A phenylalanine on a β-strand, flanked in sequence by two lysines, is the most distinctive residue of this site on the UPF0260 protein F4219_05560, from a Gammaproteobacteria bacterium. Nearby, a helical stretch mixes acidic and small hydrophobic side chains. The binder is a 64-residue minibinder with three helices and a short strand. Every structure here, and every gain, loss or tie, is estimated by computation rather than measured.

Target sequence: MDNDTQSAKPFWVTKKLNEMNEKEWESLCDGCAQCCQLKFKVEDNPKYVMTPVVCKLLDLESCRCTAYEERHKLVPDCVEISPQNIDSLYWLPDTCAYRLLAEGRELYDWHPLIAGNSDKMRKLGISVANRSLSERDIHPDDLATQVVKWVENSSD

Starting binder, the first working design: NEDDEDDDELAAAVESVLSKIMKKKIAGSSSESPERMPRRTVEALRRRGRLREMLRRFLSILNQ

Folding the sequences together gives this model.
């Protein structure tokens, strides 16, 4: 039974990205917080190094920014995902709703808008909640250690 | 000894490559300046005898 077909379709099916209001746009974020992980671009290479270190503003339990409204003042490098720049954000995870919709793909059944909560997303390991370290808890001199650990743990 | 001199050269190469990688933070997650001198991390690799292996892996990442 396809209730979405029998009634009003959800906004992410019927609207283009640039037609969504702020509430709709913000609700697409699944809260995985992978975009808050520190990443380093390899020079002249489409590859990047991912770390388990996340922004100092991220609450590790909820995976929510503790200062979302002021985040660009506190963390000037924080990216703002928009309909205008989504195609250039190649480092977004393959599961990111913004990326999926920009590519004409469907949201996964675990997405909070579909599942009603984040439990399935967290059980599937998509969220950084149980595998991240806050930048607040790492001495700046030890950040390179996290890059080394990532490389040592990569099978490729 | 030659082994000590080789280790110094390896340590410098690892430091240089690691610094290059960390210089290019992709936007989105931190207000902190990138680490410029990863000496503690490089010395830890030296103590573990991991300089040559890590240099090889870093160069693979850079050169594809």
């Amino acid at each position: 039974m396809d209730n979405d077909t029998q009634s009003a379709k959800p906004f992410w099916v019927t609207k283009k990205l640039n037609e969504m209001n702020e509430k709709e746009w913000e609700s697409l974020c699944d809260g995985c917080a992978q975009c808050c992980q520190l990443k380093f671009k390899v020079e002249d290479n489409p590859k990047y190094v991912m770390t388990p270190v996340v922004c100092k503003l991220l609450d590790l339990e909820s995976c929510r920014c503790t200062a979302y409204e002021e985040r660009h003042k506190l963390v000037p490098d924080c990216v703002e995902i928009s309909p205008q720049n989504i195609d250039s954000l190649y480092w977004l995870p393959d599961t990111c709703a913004y990326r999926l919709l920009a590519e004409g793909r469907e949201l996964y059944d675990w997405h909070p808008l579909i599942a009603g909560n984040s439990d399935k997303m967290r059980k599937l390991g998509i969220s950084v909640a149980n595998r991240s370290l806050s930048e607040r808890d790492i001495h700046p001199d030890d950040l390179a250690t996290q890059v080394v650990k990532w490389v040592e743990n990569s099978s490729d | 000894n030659e082994d000590d001199e080789d280790d110094d050269e390896l340590a410098a190469a690892v430091e240089s490559v690691l610094s290059k990688i960390m210089k290019k933070k992709i936007a989105g997650s931190s207000s902190e300046s990138p680490e410029r001198m990863p000496r503690r991390t490089v010395e830890a690799l030296r103590r573990r005898g991991r300089l040559r292996e890590m240099l090889r892996r870093f160069l693979s990442i850079l050169n594809q």

## Mutant 1: L18W/S29W

L18W/S29W is expected to be a weaker binder than the start. Binder Leu18, in helix 1, originally rests against target Ala144 and Val147, and loop residue Ser29 against target Leu38. The mutant cannot be placed reliably, so crowding by the tryptophans is only a possible explanation.

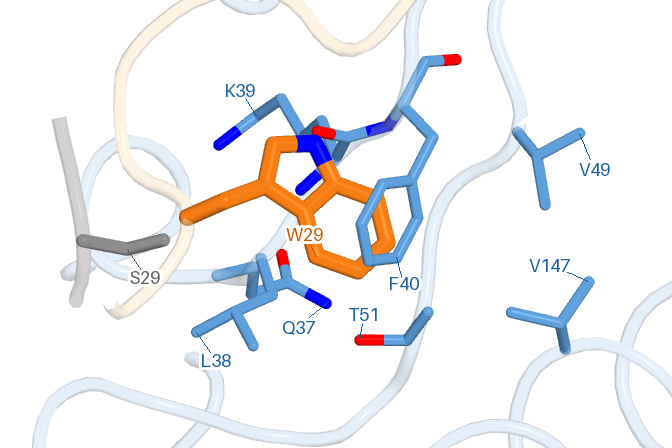
S29W overlaid on the earlier pose near target Leu38 and Phe40, with the old side chain gray, the new one orange and target residues blue. In every panel, a dashed line is a polar contact in that particular model; the text follows the consensus of the predictions, so the two can differ.

## Mutant 2: I21G/R40M/R57K

I21G/R40M/R57K scores far below the working design. Beforehand, binder Ile21 grazes the target around Phe40, Arg40 forms a salt bridge with target Asp142, and Arg57 hydrogen-bonds to the target backbone at Val151 and Glu152. The new geometry is uncertain, but methionine cannot keep a salt bridge, and glycine may loosen helix 1.

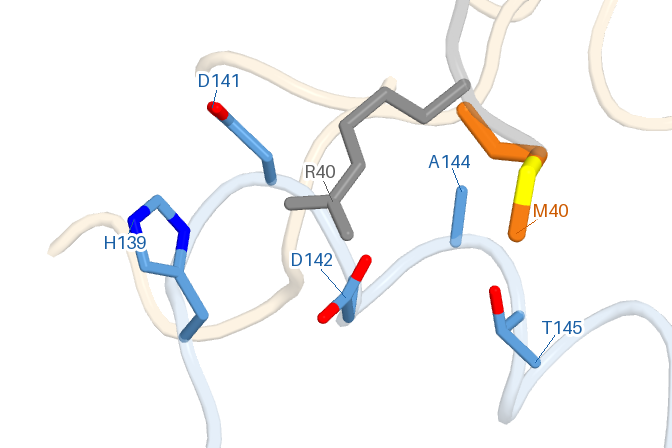
R40M overlaid on the earlier pose, beside target Asp141 and Asp142.

## Mutant 3: K25Y/S29L/E32Y

Predicted binding is weaker for K25Y/S29L/E32Y. Binder Lys25, on the strand, lies against target Phe40 and pairs with Asp77, a charge pairing unavailable to tyrosine. Replacing binder Glu32 should ease repulsion from target Glu135, but any benefit appears outweighed. No dependable pose shows what the new side chains touch.

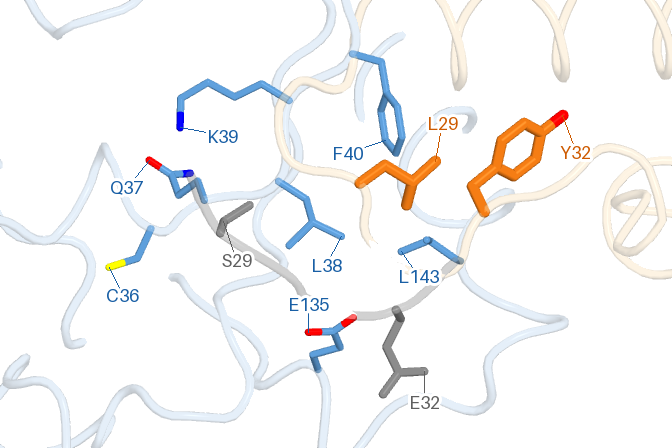
S29L/E32Y superposed on the earlier pose, near target Leu38 and Glu135.

## Mutant 4: K25R/I61K

K25R/I61K scores about level with the working design and is not kept. Binder Arg25 touches target Leu38 and Phe40 but lacks the bridge to Asp77. In helix 3, binder position 61 trades target Val42, Asn45 and Val151 for Lys47, Trp150 and Ser154. The gains and losses may simply cancel.

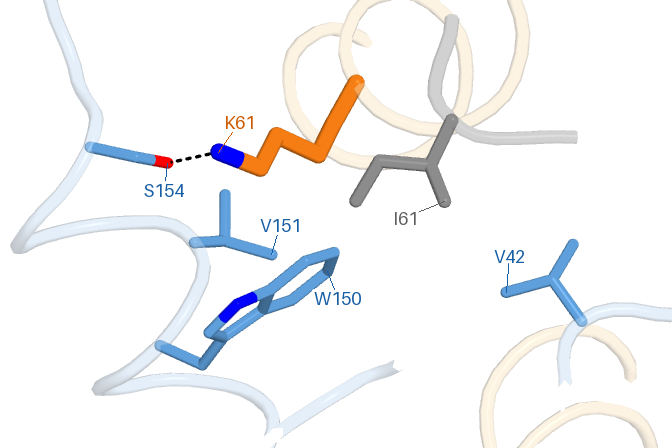
I61K with target Val42, Trp150, Val151 and Ser154.

## Mutant 5: K20R/S31G/F58V

K20R/S31G/F58V is expected to be a much stronger binder and becomes the working design. Binder position 20 has no steady contact before or after, and position 58 stays against target Val151. Binder Gly31 gives up a hydrogen bond to target Lys56 and only brushes Asp77. Elsewhere, binder Ala27 gains target Val79, and binder Ile61 gains target Trp150. Glycine may let the loop settle differently, but the contacts do not explain so large a gain.

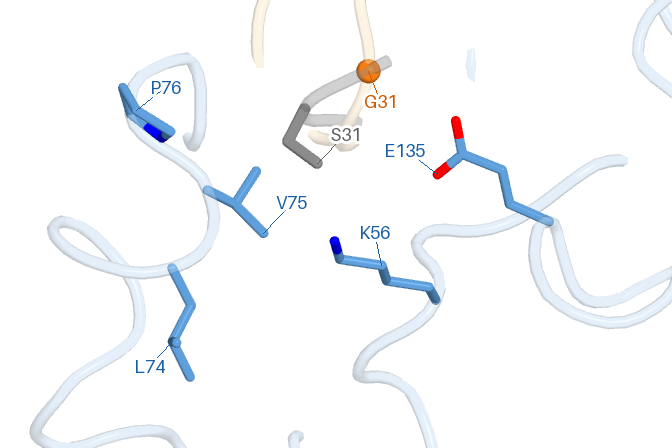
S31G near target Lys56, Val75 and Glu135.

## Mutant 6: A27K/S30N/L45V

A27K/S30N/L45V is expected to reduce affinity sharply. The pose shifts, and binder position 27 leaves target residues 77 to 79 for Cys36, Gln37 and the Lys39 backbone. Binder Asn30 keeps only the backbone hydrogen bond to target Glu135, while the shorter Val45 loses target Val148. New backbone pairing along the target strand apparently fails to compensate.

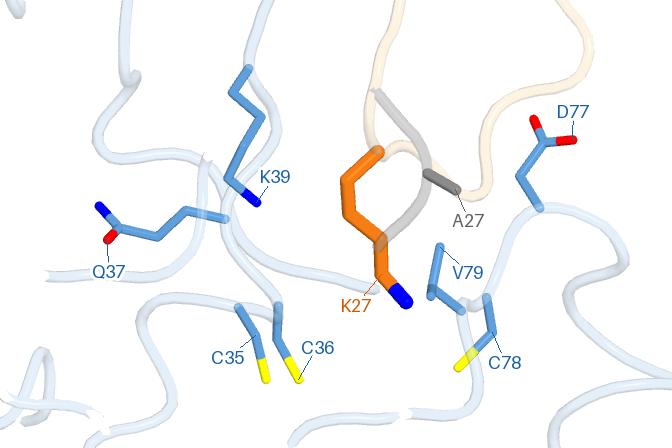
A27K among target Cys36, Gln37, Lys39 and Asp77.

## Mutant 7: K25I/R40Y

With K25I/R40Y, predicted binding is far weaker. In the working design, binder Lys25 leans on target Phe40, and binder Arg40 meets target Asp141 and Asp142. The mutant's placement is unresolved. Losing a positive charge beside those aspartates is a plausible cost, as in mutant 2, though neither mutant isolates it.

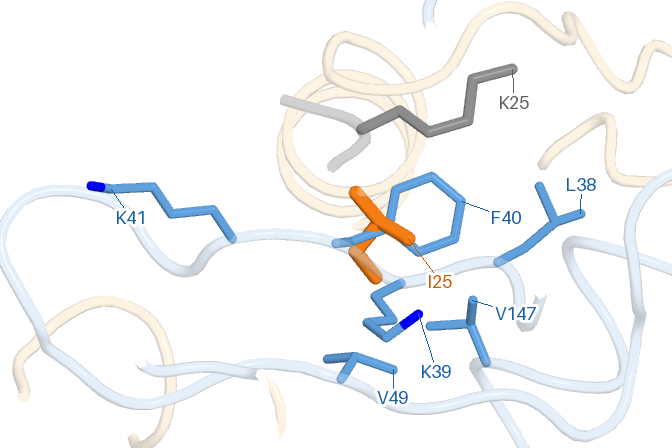
K25I overlaid on the earlier pose, beside target Leu38 and Phe40.

## Mutant 8: I26Y/P38F

I26Y/P38F scores far below the working design. Binder Tyr26 keeps the backbone pairing with target Lys39 and adds a hydrogen bond to Tyr90, but loses isoleucine's contacts with Phe40 and Lys41. In helix 2, binder Phe38 lacks proline's contacts with target Asp141 and Ala144. The binder shifts, perhaps to accommodate the larger rings.

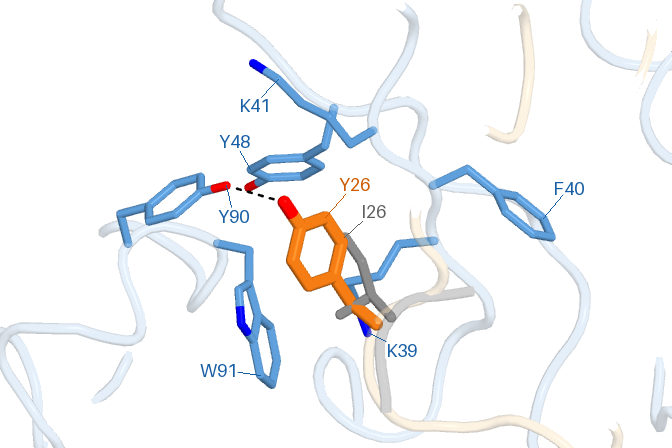
I26Y with target Lys39, Phe40, Tyr90 and Trp91.

## Mutant 9: I26S/M54Y/Q64L

I26S/M54Y/Q64L is expected to be a much weaker binder. Binder Ile26 normally nestles against target residues 39 to 41 and Trp91, and binder Met54 against target Val148, Val151 and Glu152. The binder's terminal Gln64 hardly engages. No trustworthy pose emerges, but serine is probably too small and polar to replace isoleucine.

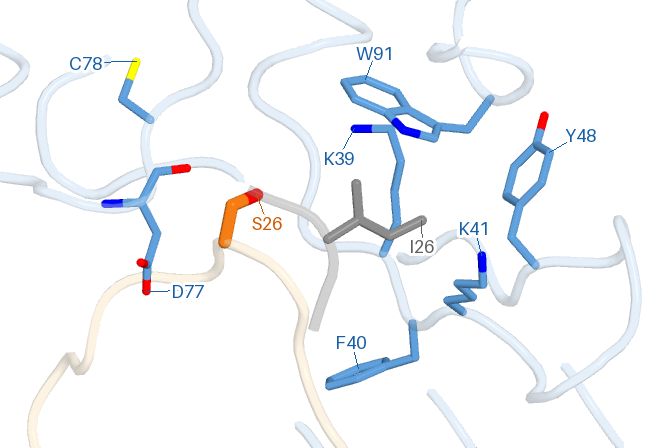
I26S superposed on the earlier pose, near target Lys39, Lys41 and Trp91.

## Mutant 10: P38V/V58F

P38V/V58F is expected to enhance affinity, and both substitutions are carried forward. In a shifted pose, binder Val38 has no steady contact, while Phe58 lies across target Thr145, Val147 and Val148, instead of valine's partner Val151. Binder Arg20 and Lys23 gain backbone hydrogen bonds to target Glu43 and Lys41, respectively. Phenylalanine was removed in the much improved mutant 5, so its value probably depends on the pose and the accompanying substitutions.

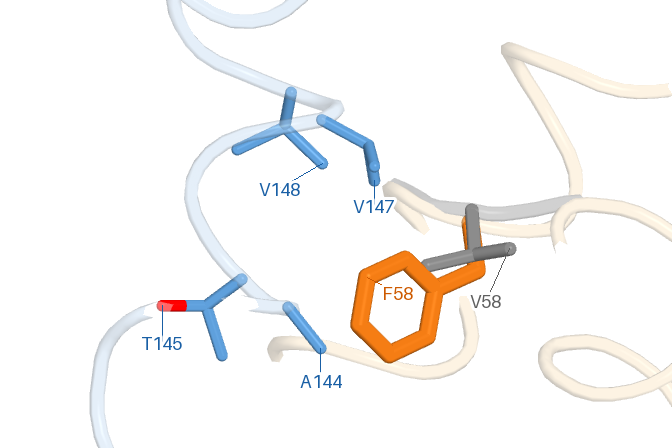
V58F with target Thr145, Val147 and Val148, the old binder overlaid on the new pose.

## Mutant 11: S29V/G31H/I61G

Predicted binding is much weaker for S29V/G31H/I61G. Binder Val29 still touches target Glu135 but loses serine's hydrogen bonds to it and to Lys56, and binder His31 makes only glancing contact. Binder Gly61 gives up isoleucine's packing against target Val49, Val147 and Val148. Both the polar and the hydrophobic losses could contribute.

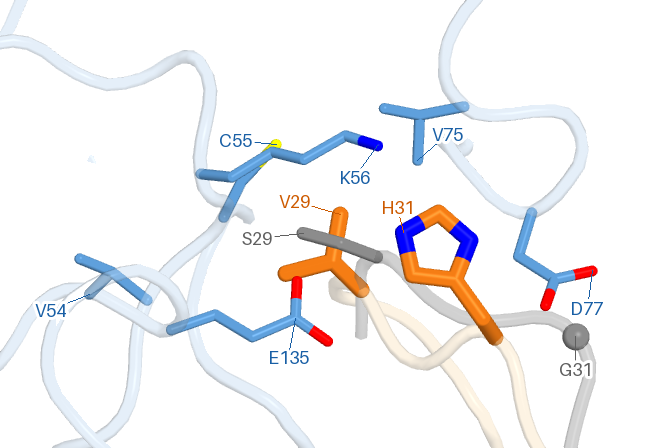
S29V/G31H near target Cys55, Lys56, Val75 and Glu135.

## Mutant 12: L18E/M22R/I61F

L18E/M22R/I61F scores far below the working design. Before the change, binder Leu18 skims target Ala144, Met22 touches target Phe40 and Ala144, and Ile61 sits among the target's valines. The mutant has no reliable placement. Charges probably suit this nonpolar surface poorly, and the ring at binder position 61 may be too bulky.

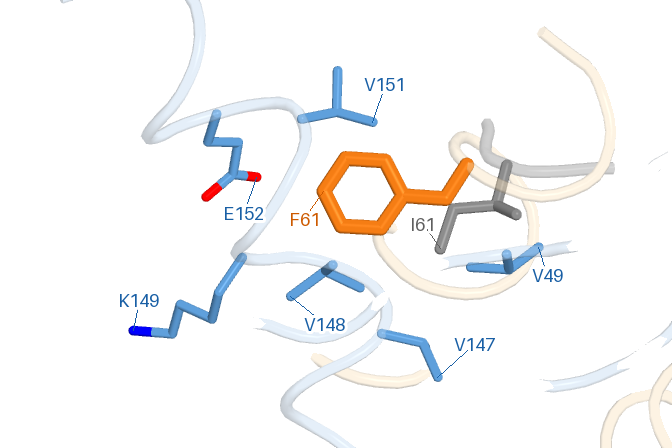
I61F overlaid on the earlier pose, beside target Val49, Val147 and Val148.

## Mutant 13: M22L/K23S/K25P

M22L/K23S/K25P is expected to reduce affinity. Binder Leu22 and Ser23 preserve their predecessors' contacts, including backbone pairing with target Lys41. Binder Pro25 keeps target Phe40 but loses Leu38 and the Asp77 salt bridge, and binder Ser29 loses some hydrogen bonding. Proline, usually a poor strand residue, is the likeliest cause.

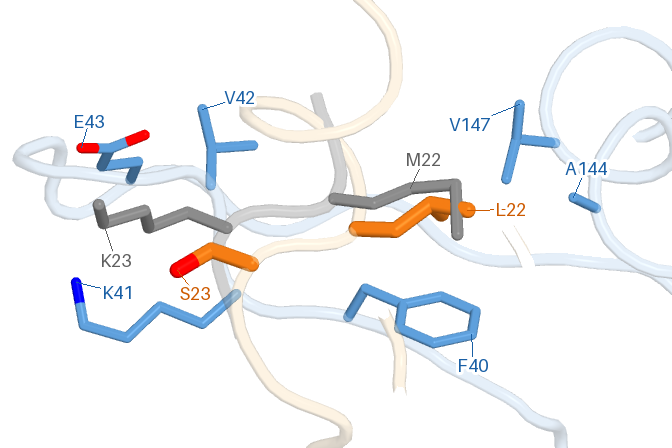
M22L/K23S with target Phe40, Lys41, Glu43 and Ala144.

## Mutant 14: K23L/R48E/F58I

K23L/R48E/F58I is expected to be a far weaker binder. Binder Leu23 retains the contacts with target Lys41 and Glu43. The charge reversal at binder position 48 removes a salt bridge to target Asp142, and binder Ile58 loses the ring's hold on target Thr145, Val147 and Val148. These two losses seem the more likely causes.

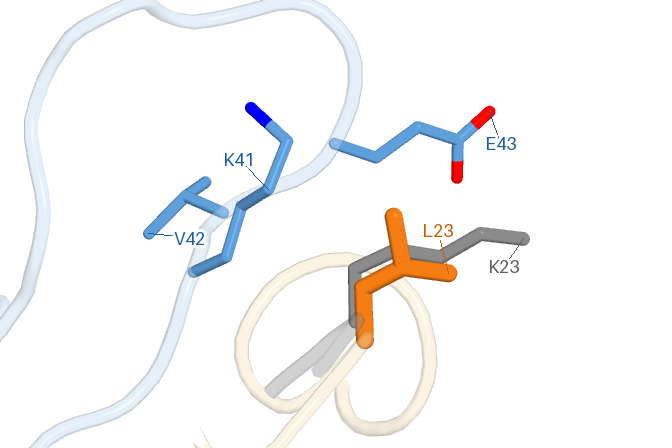
K23L beside target Lys41, Val42 and Glu43.

## Mutant 15: S16A/K25R/S29V

For S16A/K25R/S29V, predicted binding is weaker. Binder position 16 stays out of steady contact, and Arg25 reproduces lysine's interactions. Binder Val29 touches target Leu38 and Glu135 without serine's hydrogen bonds to Lys56 and Glu135. As in mutant 11, this suggests the loop needs a small polar side chain here.

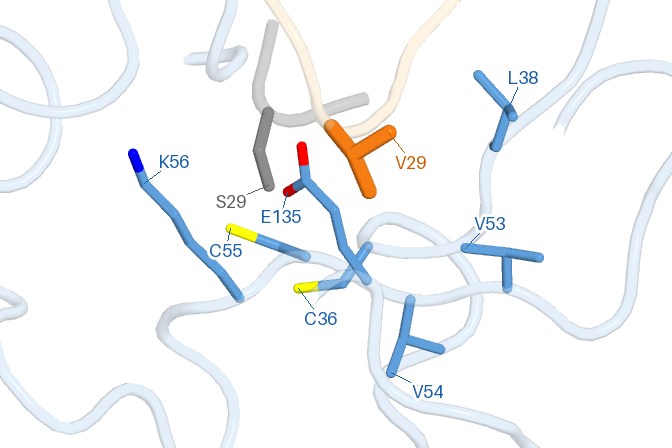
S29V with target Leu38, Lys56 and Glu135.

## Mutant 16: R20H/I21M/F58Y

R20H/I21M/F58Y scores below the working design. Binder His20 maintains backbone pairing with target Glu43, while Met21 keeps target Val49 but loses Val147. Binder Tyr58 exchanges phenylalanine's packing for a hydrogen bond to the backbone of target Ala144, possibly a poor trade on a largely nonpolar patch.

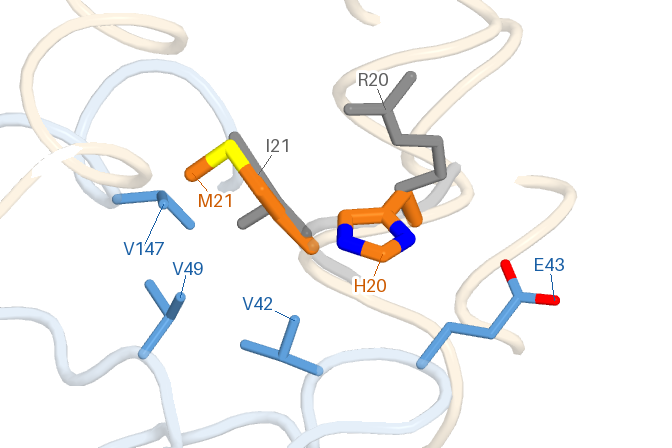
R20H/I21M near target Val42, Glu43, Val49 and Val147.

## Mutant 17: T41F/A44R

T41F/A44R is expected to reduce affinity greatly. In helix 2, binder Phe41 keeps target Ala144 and adds Val148, and binder Arg44 leaves target Asp141 to bond with Asp142 and Thr145. However, binder Arg40 loses its hydrogen bond to target Pro140, and binder Arg47 its salt bridge to target Asp141. The added bulk may disturb neighbouring interactions worth more than those it creates.

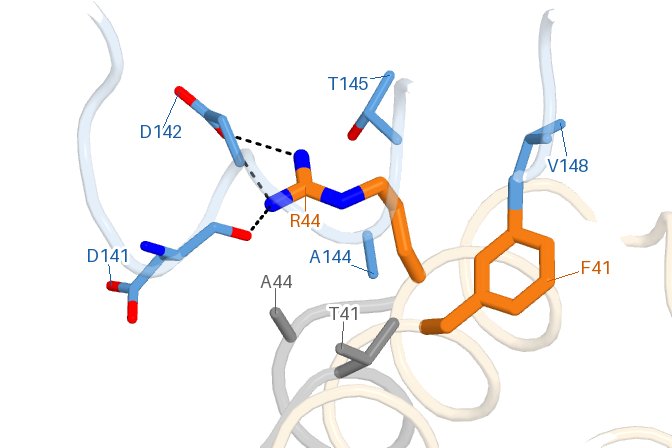
T41F/A44R with target Asp141, Asp142, Ala144, Thr145 and Val148.

## The best design and what the target favors

Mutant 10 is the best design overall, with a confidently modelled interface and predicted binding far stronger than the start's. It differs from the start by K20R/S31G/P38V, since position 58 returns to phenylalanine.

Final binder: NEDDEDDDELAAAVESVLSRIMKKKIAGSSGESPERMVRRTVEALRRRGRLREMLRRFLSILNQ

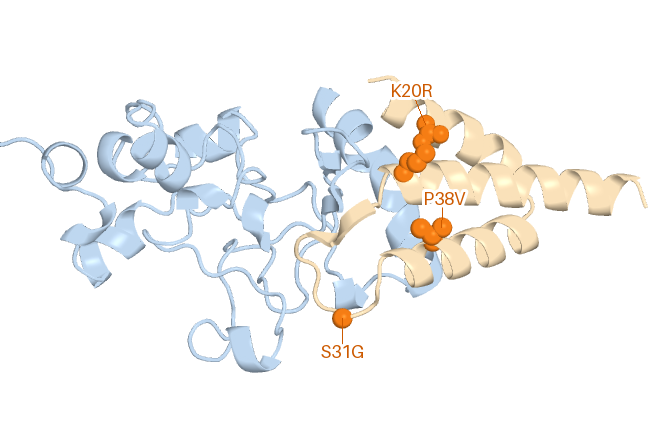
The final complex, with the target pale blue, the binder pale orange and the side chains that differ from the start as orange spheres.

Every mutant combines substitutions, so preferences at single positions are inferences. The predictions favor a binder segment, from position 20 to 26, that pairs its backbone with target Lys39, Lys41 and Glu43. Side chains at binder positions 20 and 23 can vary without breaking that pairing. Around target Phe40, they favor a hydrophobic residue at binder position 22, a long positive one at 25 to reach target Asp77, and isoleucine at 26 against target Trp91. In the following binder loop, serine at 29 supplies hydrogen bonds to target Lys56 and Glu135, and glycine at 31 accompanies the largest predicted gain.

Along the target's helical stretch, the predictions favor binder arginines at 40, 47 and 48 facing target Asp141 and Asp142. Binder Ile21, Phe58 and Ile61 together cover the patch formed by target Val49, Val147 and Val148. The predictions disfavor removing those positive charges, placing charges at binder positions 18 and 22, putting proline in the strand or glycine at 21 or 61, and adding bulk at 26, 29, 41 or 44, even when the larger side chain makes new contacts.